User: The target is an anti-anti-sigma factor from Gammaproteobacteria.

Target sequence: MSVSHEYDKERDCLTLRLEDGFDFSIHRAFRDAYARQDFEPRSYVVDTGSTERIDSSALGMLMLLCERARAHQASIHLVNCSPALRNILRVAGFEKQITIN

Starting nanobody, with both chains numbered sequentially: EVQLVESGGGLVQPGGSLRLSCAASGRTSSADYMGWYRQAPGKGRELVAGIVPRDDVTGYADSVKGRFTISRDNAKNTLYLQMNSLRPEDTAVYYCAFLFFDINSDSSDYEGYWGQGTLVTVSS

Structure prediction before any mutation:
């Protein structure tokens, strides 16, 4: 329930929706949402619009997703990103690896 | 306060190796993110490698993956960058950074501490 996922076969896009927190408590659910798939989508969307709390594990989870996406040249899109998360990602230097909408 | 001092830069031939060190002092516990960045002449600063200490998760820029390794020694409060198979395009001033986040949903607050930089020149 902390992470849901939806695959759009027409767009070849896997969307991960975070429901409550983007923190350490969801790290396994987040990884399982993309790691247990038997396909390699062209794009990943991470929707943080319903999250109320974030910690530094969010960076770690995005870094691992970046590694997965790089392996098959997929793009990553972060949507509904709070200003705080956007700024942290910019300062930490993730803008070239993640499209932040 | 956190104070960071980089060392290990120098002149090296293409294909060579260097190991950069970032010695941290002050209140260095609980950094949320640690990273190595570089800035070549006339270019912006870019991320090279990062680590999230809480989870020990590491990540690398595409241009250095497989050649560079970030690591840390908690006992010595030291962050490292092992650079192998160096290329002329790796020439830059390398900086380490420790970031501390106040992660409230409506805030962009963070504290960032940067070292002075260490020059790496890769030239035949």
């Amino acid at each position: 329930m902390s992470v849901s996922h939806e695959y759009d076969k027409e767009r070849d896009c896997l969307t991960l929706r975070l429901e409550d927190g983007f923190d350490f408590s969801i790290h396994r659910a987040f990884r399982d949402a993309y790691a247990r798939q038997d396909f390699e989508p062209r794009s990943y969307v991470v929707d943080t619009g319903s999250t109320e709390r974030i910690d530094s594990s969010a960076l770690g989870m995005l870094m691992l997703l970046c590694e997965r996406a790089r392996a098959h040249q997929a793009s990553i899109h972060l949507v509904n990103c709070s200003p705080a998360l956007r700024n942290i990602l910019r300062v930490a230097g993730f803008e070239k690896q993640i499209t932040i909408n | 306060e956190v104070q960071l001092v980089e060392s290990g830069g120098g002149l090296v031939q293409p294909g060579g190796s260097l190991r950069l060190s970032c010695a941290a002092s002050g209140r260095t516990s609980s950094a949320d993110y640690m990273g190595w960045y570089r800035q070549a002449p006339g270019k912006g600063r870019e991320l090279v490698a990062g680590i999230v200490p809480r989870d020990d998760v590491t990540g690398y820029a595409d241009s250095v993956k497989g050649r560079f390794t970030i690591s840390r020694d908690n006992a010595k409060n030291t962050l490292y960058l092992q650079m192998n198979s160096l290329r002329p395009e790796d020439t830059a001033v390398y900086y380490c950074a420790f970031l501390f986040f106040d992660i409230n949903s409506d805030s962009s607050d963070y504290e960032g501490y940067w070292g002075q930089g260490t020059l790496v020149t890769v030239s035949s």

Advisor: All structures and binding effects discussed here are predicted rather than measured.

User: Which direction does affinity move with the binder mutations R54N and V57F?

Advisor: Sharply downward, by prediction. In the parent sequence, CDR2's Arg54 forms a salt bridge with target Asp55, while Val57 rests against target Gly60 and Leu64. The variant cannot be placed reliably. Lost charge pairing or crowding by phenylalanine could be responsible.

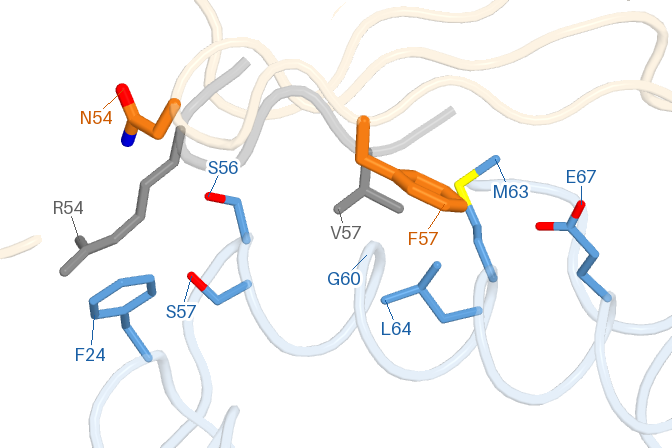
R54N and V57F near target Phe24, Gly60 and Leu64, with old side chains gray, new ones orange and target residues blue. These views use one predicted model apiece and draw its polar contacts as dashes; a bond that most other predictions lack is treated as absent in the text.

User: Is the F101I variant a stronger binder than the parent sequence?

Advisor: No, it is predicted to be equivalent. CDR3's Phe101 touches target Ser56, Leu59 and Ile88. Isoleucine reaches only Ile88, suggesting that a smaller hydrophobic group suffices.

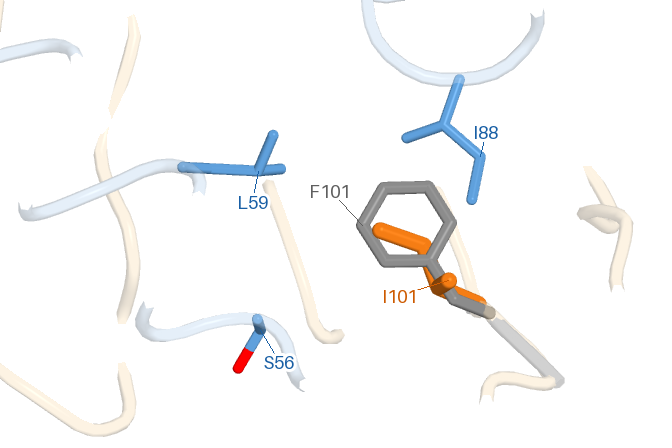
F101I beside target Ser56, Leu59 and Ile88.

User: Can you tell me whether R54K with S107D damages the interface?

Advisor: No, predicted binding likely holds. Lys54 keeps the positive charge and the bridge to target Asp55, and adds contact with target Phe24. In CDR3, Ser107 only grazes target Ala84, and aspartate finds no lasting partner.

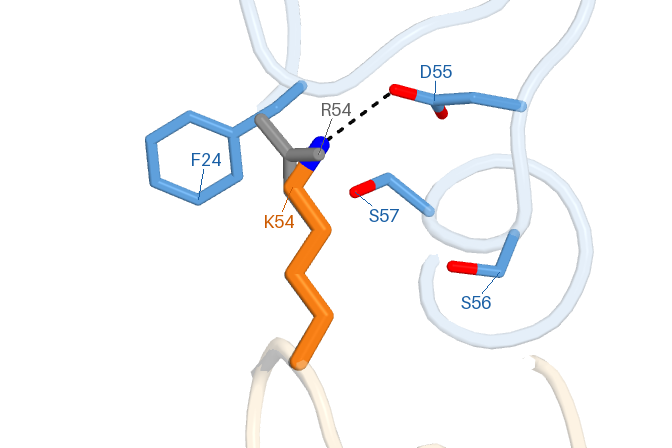
R54K beside target Phe24 and Asp55.

User: Is it correct to say that Y33A with S108R outperforms the parent sequence?

Advisor: Incorrect; it is predicted to underperform badly. CDR1's Tyr33 lies against target Leu59, Met63, Ala92 and Phe94, and CDR3's Ser108 makes a backbone hydrogen bond to target Asn87. No dependable binding arrangement emerges for the variant. Removing the ring from that hydrophobic patch is a plausible cause, though Arg108 may contribute.

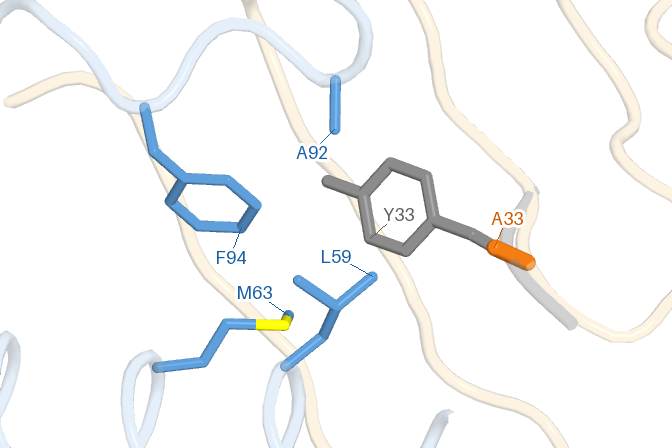
Y33A laid onto the earlier design's pose, with target Leu59, Met63, Ala92 and Phe94.

User: Which way does affinity move with F100Y?

Advisor: Nowhere; predicted affinity stays put. Neither ring at this CDR3 position steadily touches the target. Binder Ile103 gains contact with target Ile88, without evident benefit.

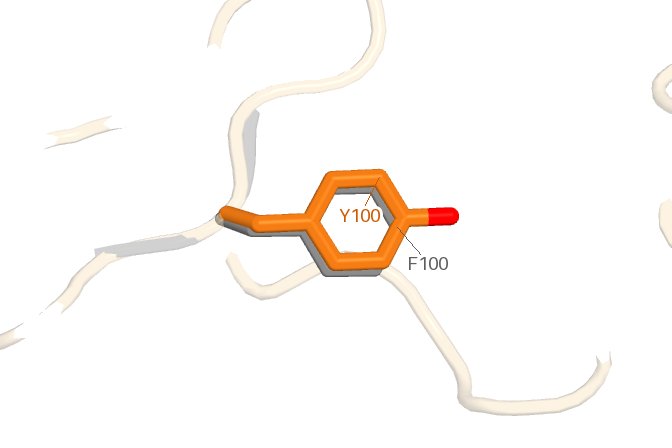
F100Y, with no target residue close enough to draw.

User: Does R54M with S108T make a stronger binder?

Advisor: No, an equivalent one in the predictions. Met54 trades the salt bridge for packing against target Asp55 and Ser57. Thr108 keeps the backbone bond and nestles against target Pro83 and Asn87, while binder Asp55 loses its hydrogen bond to target Ser57. The added packing may offset the polar losses.

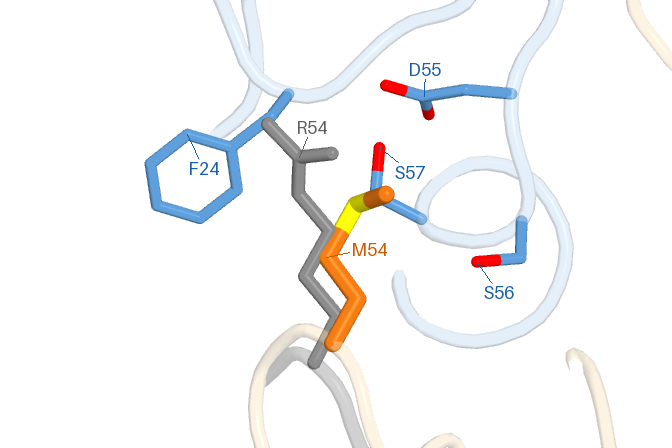
R54M beside target Asp55 and Ser57.

User: Does G112Q damage the interface?

Advisor: No, binding is expected to hold. CDR3's Gly112 has no stable target contact, and glutamine merely brushes target Val91. Binder Asp62 stops packing against target Arg70, at no apparent cost.

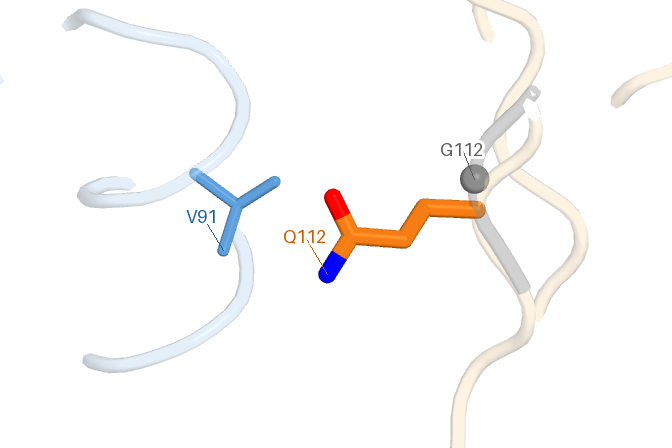
G112Q beside target Val91.

User: Is it correct that Y110V outperforms the parent sequence?

Advisor: Correct; it is predicted to bind better. CDR3's Tyr110 touches only target Val91, whereas valine meets both Ile88 and Val91. A compact, branched side chain probably fits these neighboring hydrophobic helix residues more closely. The parent sequence, unchanged until this round, now takes on Y110V.

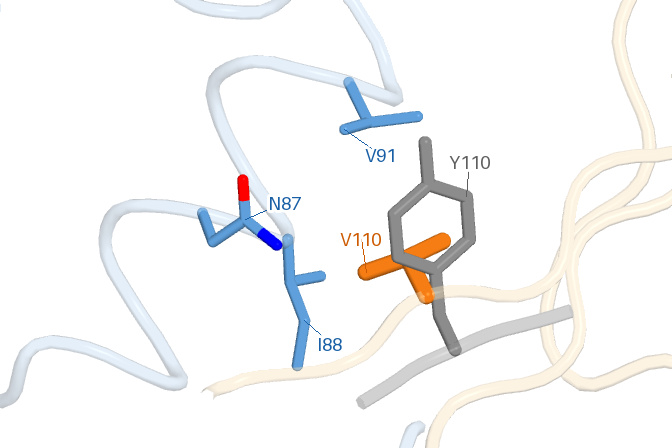
Y110V beside target Asn87, Ile88 and Val91.

User: Where does affinity go with V52Y?

Advisor: Steeply downward, as modelled. CDR2's Val52 sits against target Ser56 and Leu59, and the tyrosine variant has no trustworthy placement. The space beside this helix may be too tight for a large ring.

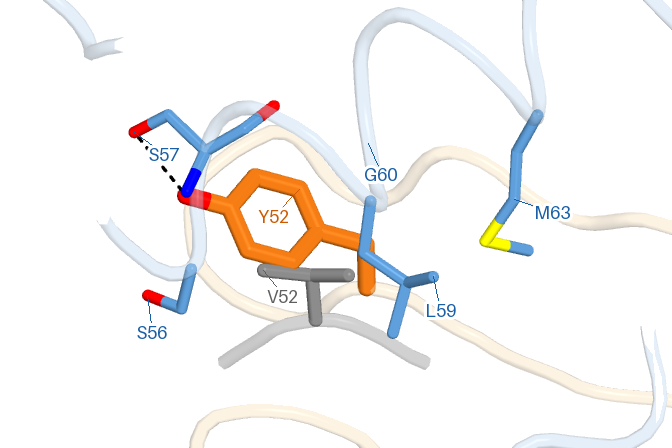
V52Y near target Ser56, Leu59 and Met63.

User: Is the Y33R variant stronger than the parent sequence?

Advisor: No, it is predicted to be far weaker. Arg33 still touches target Leu59 and hydrogen-bonds to the Ala92 backbone, but gives up tyrosine's packing with Met63, Ala92 and Phe94. Binder Arg54 gains target Phe24, while binder Ser108 loses its bond to target Asn87. A flexible, charged side chain seems poorly suited to this oily patch.

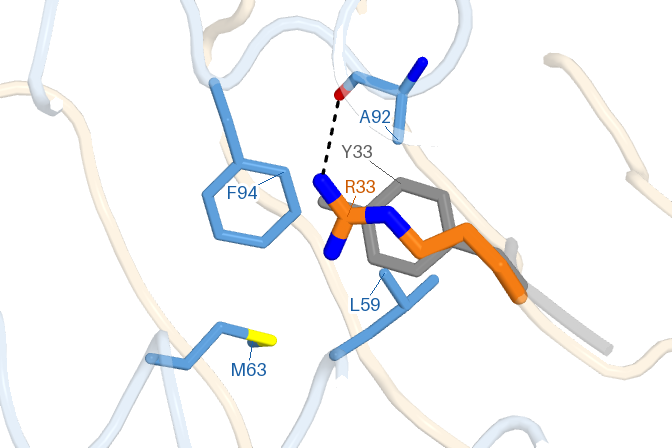
Y33R among target Leu59, Met63, Ala92 and Phe94.

User: Would you be able to tell me whether Y33D damages the interface?

Advisor: Yes, predicted binding likely suffers severely. With no reliable structure for the complex, the new contacts are unknown. Short, charged aspartate presumably cannot replace the ring's hydrophobic packing and is costly to bury.

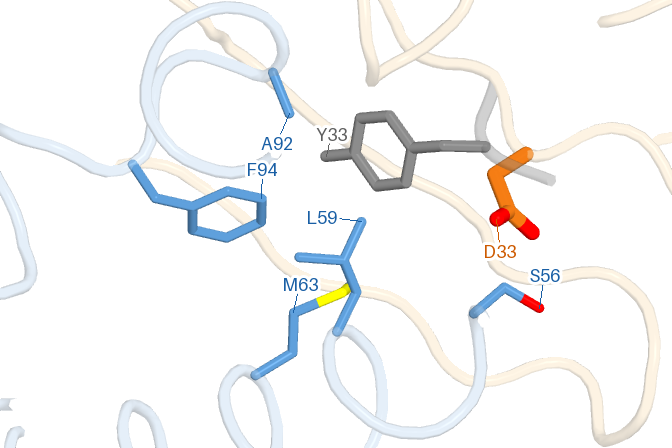
Y33D laid onto the earlier design's pose, with target Leu59, Met63, Ala92 and Phe94.

User: Is it correct that Y33F with G112Q outperforms the parent sequence?

Advisor: Correct; computed binding improves, and both mutations join Y110V in the parent sequence. Phe33 keeps tyrosine's contacts with target Leu59, Met63, Ala92 and Phe94. Gln112 only skims target Val91, and binder Val57 loses contact with target Met63. These contacts do not explain the gain. Since G112Q alone makes little difference in an earlier round, removing a polar hydroxyl from the hydrophobic patch may be what helps, but Y33F is not tested alone.

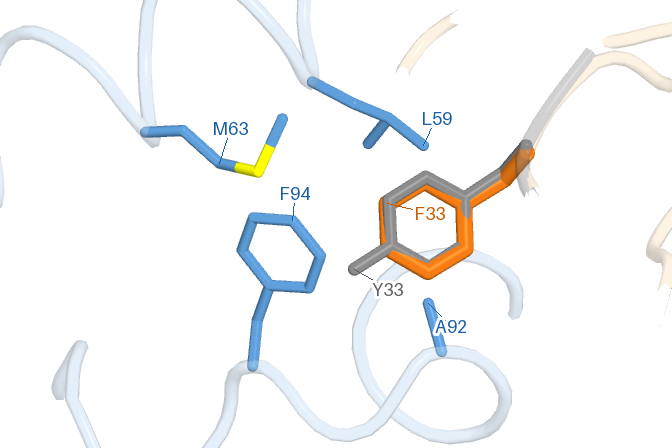
Y33F among target Leu59, Met63, Ala92 and Phe94.

User: Which direction does affinity take with V52L and N104Y?

Advisor: Downward, in the predictions. Val52 touches target Ser56, Leu59 and Met63; leucine exchanges Ser56 for Gly60. Binder Val57 shifts from target Gly60 to Met63, and binder Asp55 loses target Phe24 and Ser57, suggesting that extra bulk displaces CDR2. In CDR3, Tyr104 forfeits asparagine's hydrogen bond to the target Ile54 backbone, though Val110 gains target Asn87. Either mutation could account for the decline.

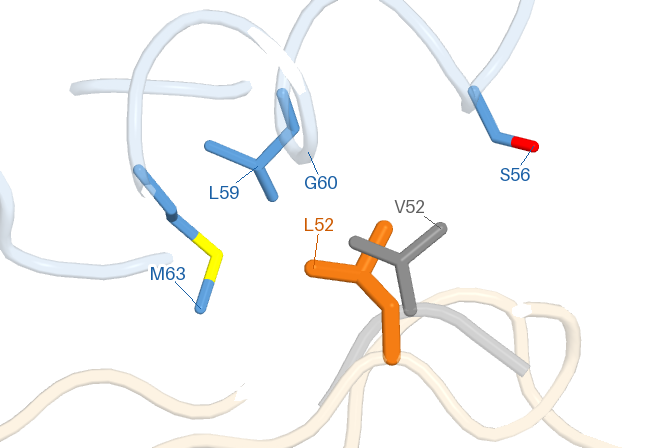
V52L beside target Ser56, Leu59, Gly60 and Met63.

User: Is the variant with N104S and Q112S a stronger binder?

Advisor: No, it is modelled as equivalent. Ser104 drops the bond to target Ile54, and binder Arg54 loses its hydrogen bond to target Ser57. Ser112, like glutamine, hardly reaches target Val91.

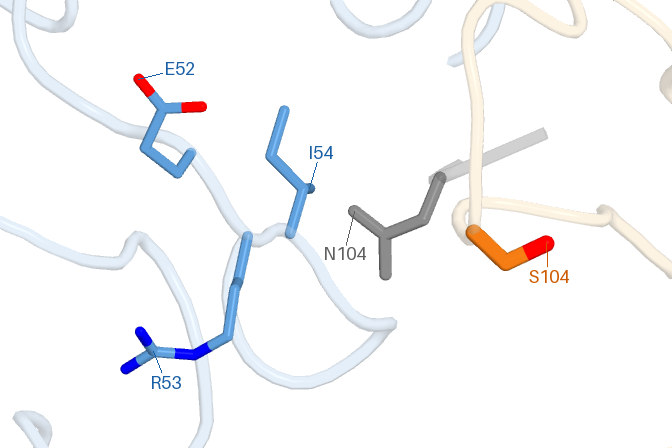
N104S near target Glu52, Arg53 and Ile54.

User: Does N104S alone harm the interface?

Advisor: No, binding is predicted to hold. The bond to target Ile54 again disappears, along with binder Ile103's contact with target Ile88. That bond seems dispensable, so the decline with V52L and N104Y more likely reflects added bulk at one or both positions.

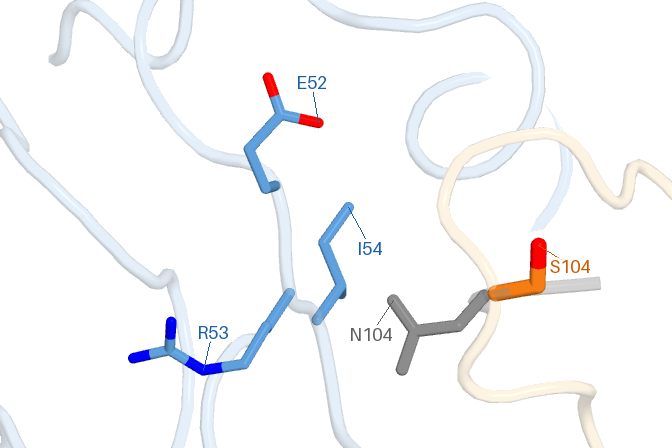
N104S alone, near target Glu52, Arg53 and Ile54.

User: Is it correct to say that R54H with F101H outperforms the parent sequence?

Advisor: Incorrect; it is expected to underperform. His54 only brushes the target, losing arginine's salt bridge to Asp55 and hydrogen bond to Ser57. His101 keeps target Ile88 but leaves Ser56 and Leu59 for Ala84, bonding to its backbone. Binder Leu47 loses target Gly93, and extra CDR3 packing against target Ile54, Asn87 and Val91 does not compensate. Both positions tolerate other substitutions, so histidine may pack too loosely at 54, be too polar at 101, or both.

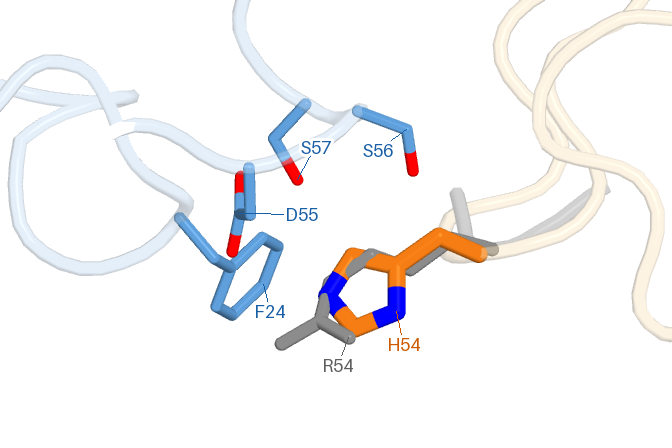
R54H beside target Phe24, Asp55, Ser56 and Ser57.

User: Which way does affinity move with V57Y and F101Y?

Advisor: Far downward, by prediction. Tyr57 retains valine's contacts with target Gly60 and Leu64, while Tyr101 keeps only target Ile88. Binder Asp32 loses target Ser56, binder Phe33 loses target Met63, and framework Glu46 loses its salt bridge to target Lys96, although CDR3 gains packing against target Ile54 and Asn87. Since F101I sheds the same contacts at 101 harmlessly, a ring at 57 may be prying the surfaces apart, though Tyr101's hydroxyl could also matter.

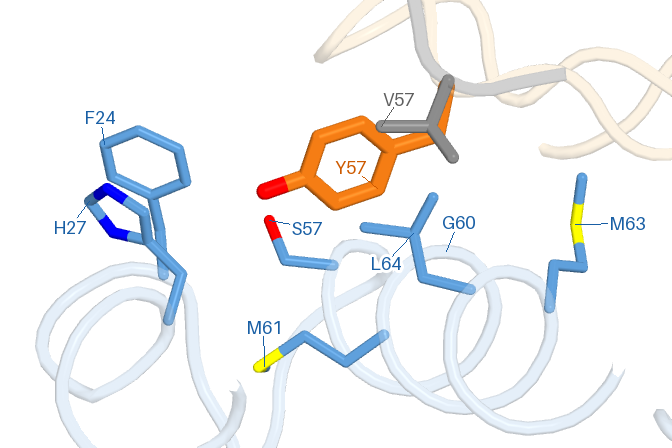
V57Y near target Gly60, Met63 and Leu64.

User: Which design is best overall, and what does this target want from a binder?

Advisor: The best carries Y33F, Y110V and G112Q. It is predicted to bind far better than the starting nanobody, with a confidently modelled interface.

Final sequence: EVQLVESGGGLVQPGGSLRLSCAASGRTSSADFMGWYRQAPGKGRELVAGIVPRDDVTGYADSVKGRFTISRDNAKNTLYLQMNSLRPEDTAVYYCAFLFFDINSDSSDVEQYWGQGTLVTVSS

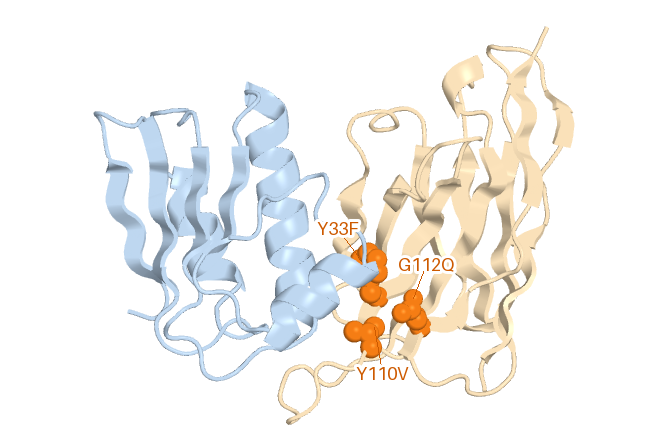
The final complex, with the target pale blue, the binder pale orange and the side chains changed by Y33F, Y110V and G112Q as orange spheres.

The predictions favor closely fitted hydrophobic side chains against the target's helices. Binder position 33 suits an aromatic ring, phenylalanine in the best design, against target Leu59, Met63, Ala92 and Phe94. Compact valines suit position 110 against target Ile88 and Val91, and positions 52 and 57 along the helix bearing Leu59 and Gly60. Position 101 accepts phenylalanine or isoleucine.

At 54, arginine or lysine pairs with target Asp55, though methionine is tolerated alongside S108T. The modelled interface also includes untested contacts: binder Tyr37 and Leu99 meet target Ala92, and framework Glu46, Asp62 and Lys65 form salt bridges with target Lys96, Arg70 and Glu67, respectively. Binder positions 100, 107 and 112 appear permissive, and 104 accepts serine.

The predictions most clearly disfavor charge at 33 and tyrosine at 52. On the less certain evidence of paired mutations, they also argue against alanine at 33, leucine at 52, aromatic rings at 57, histidine at 54 and polar rings at 101.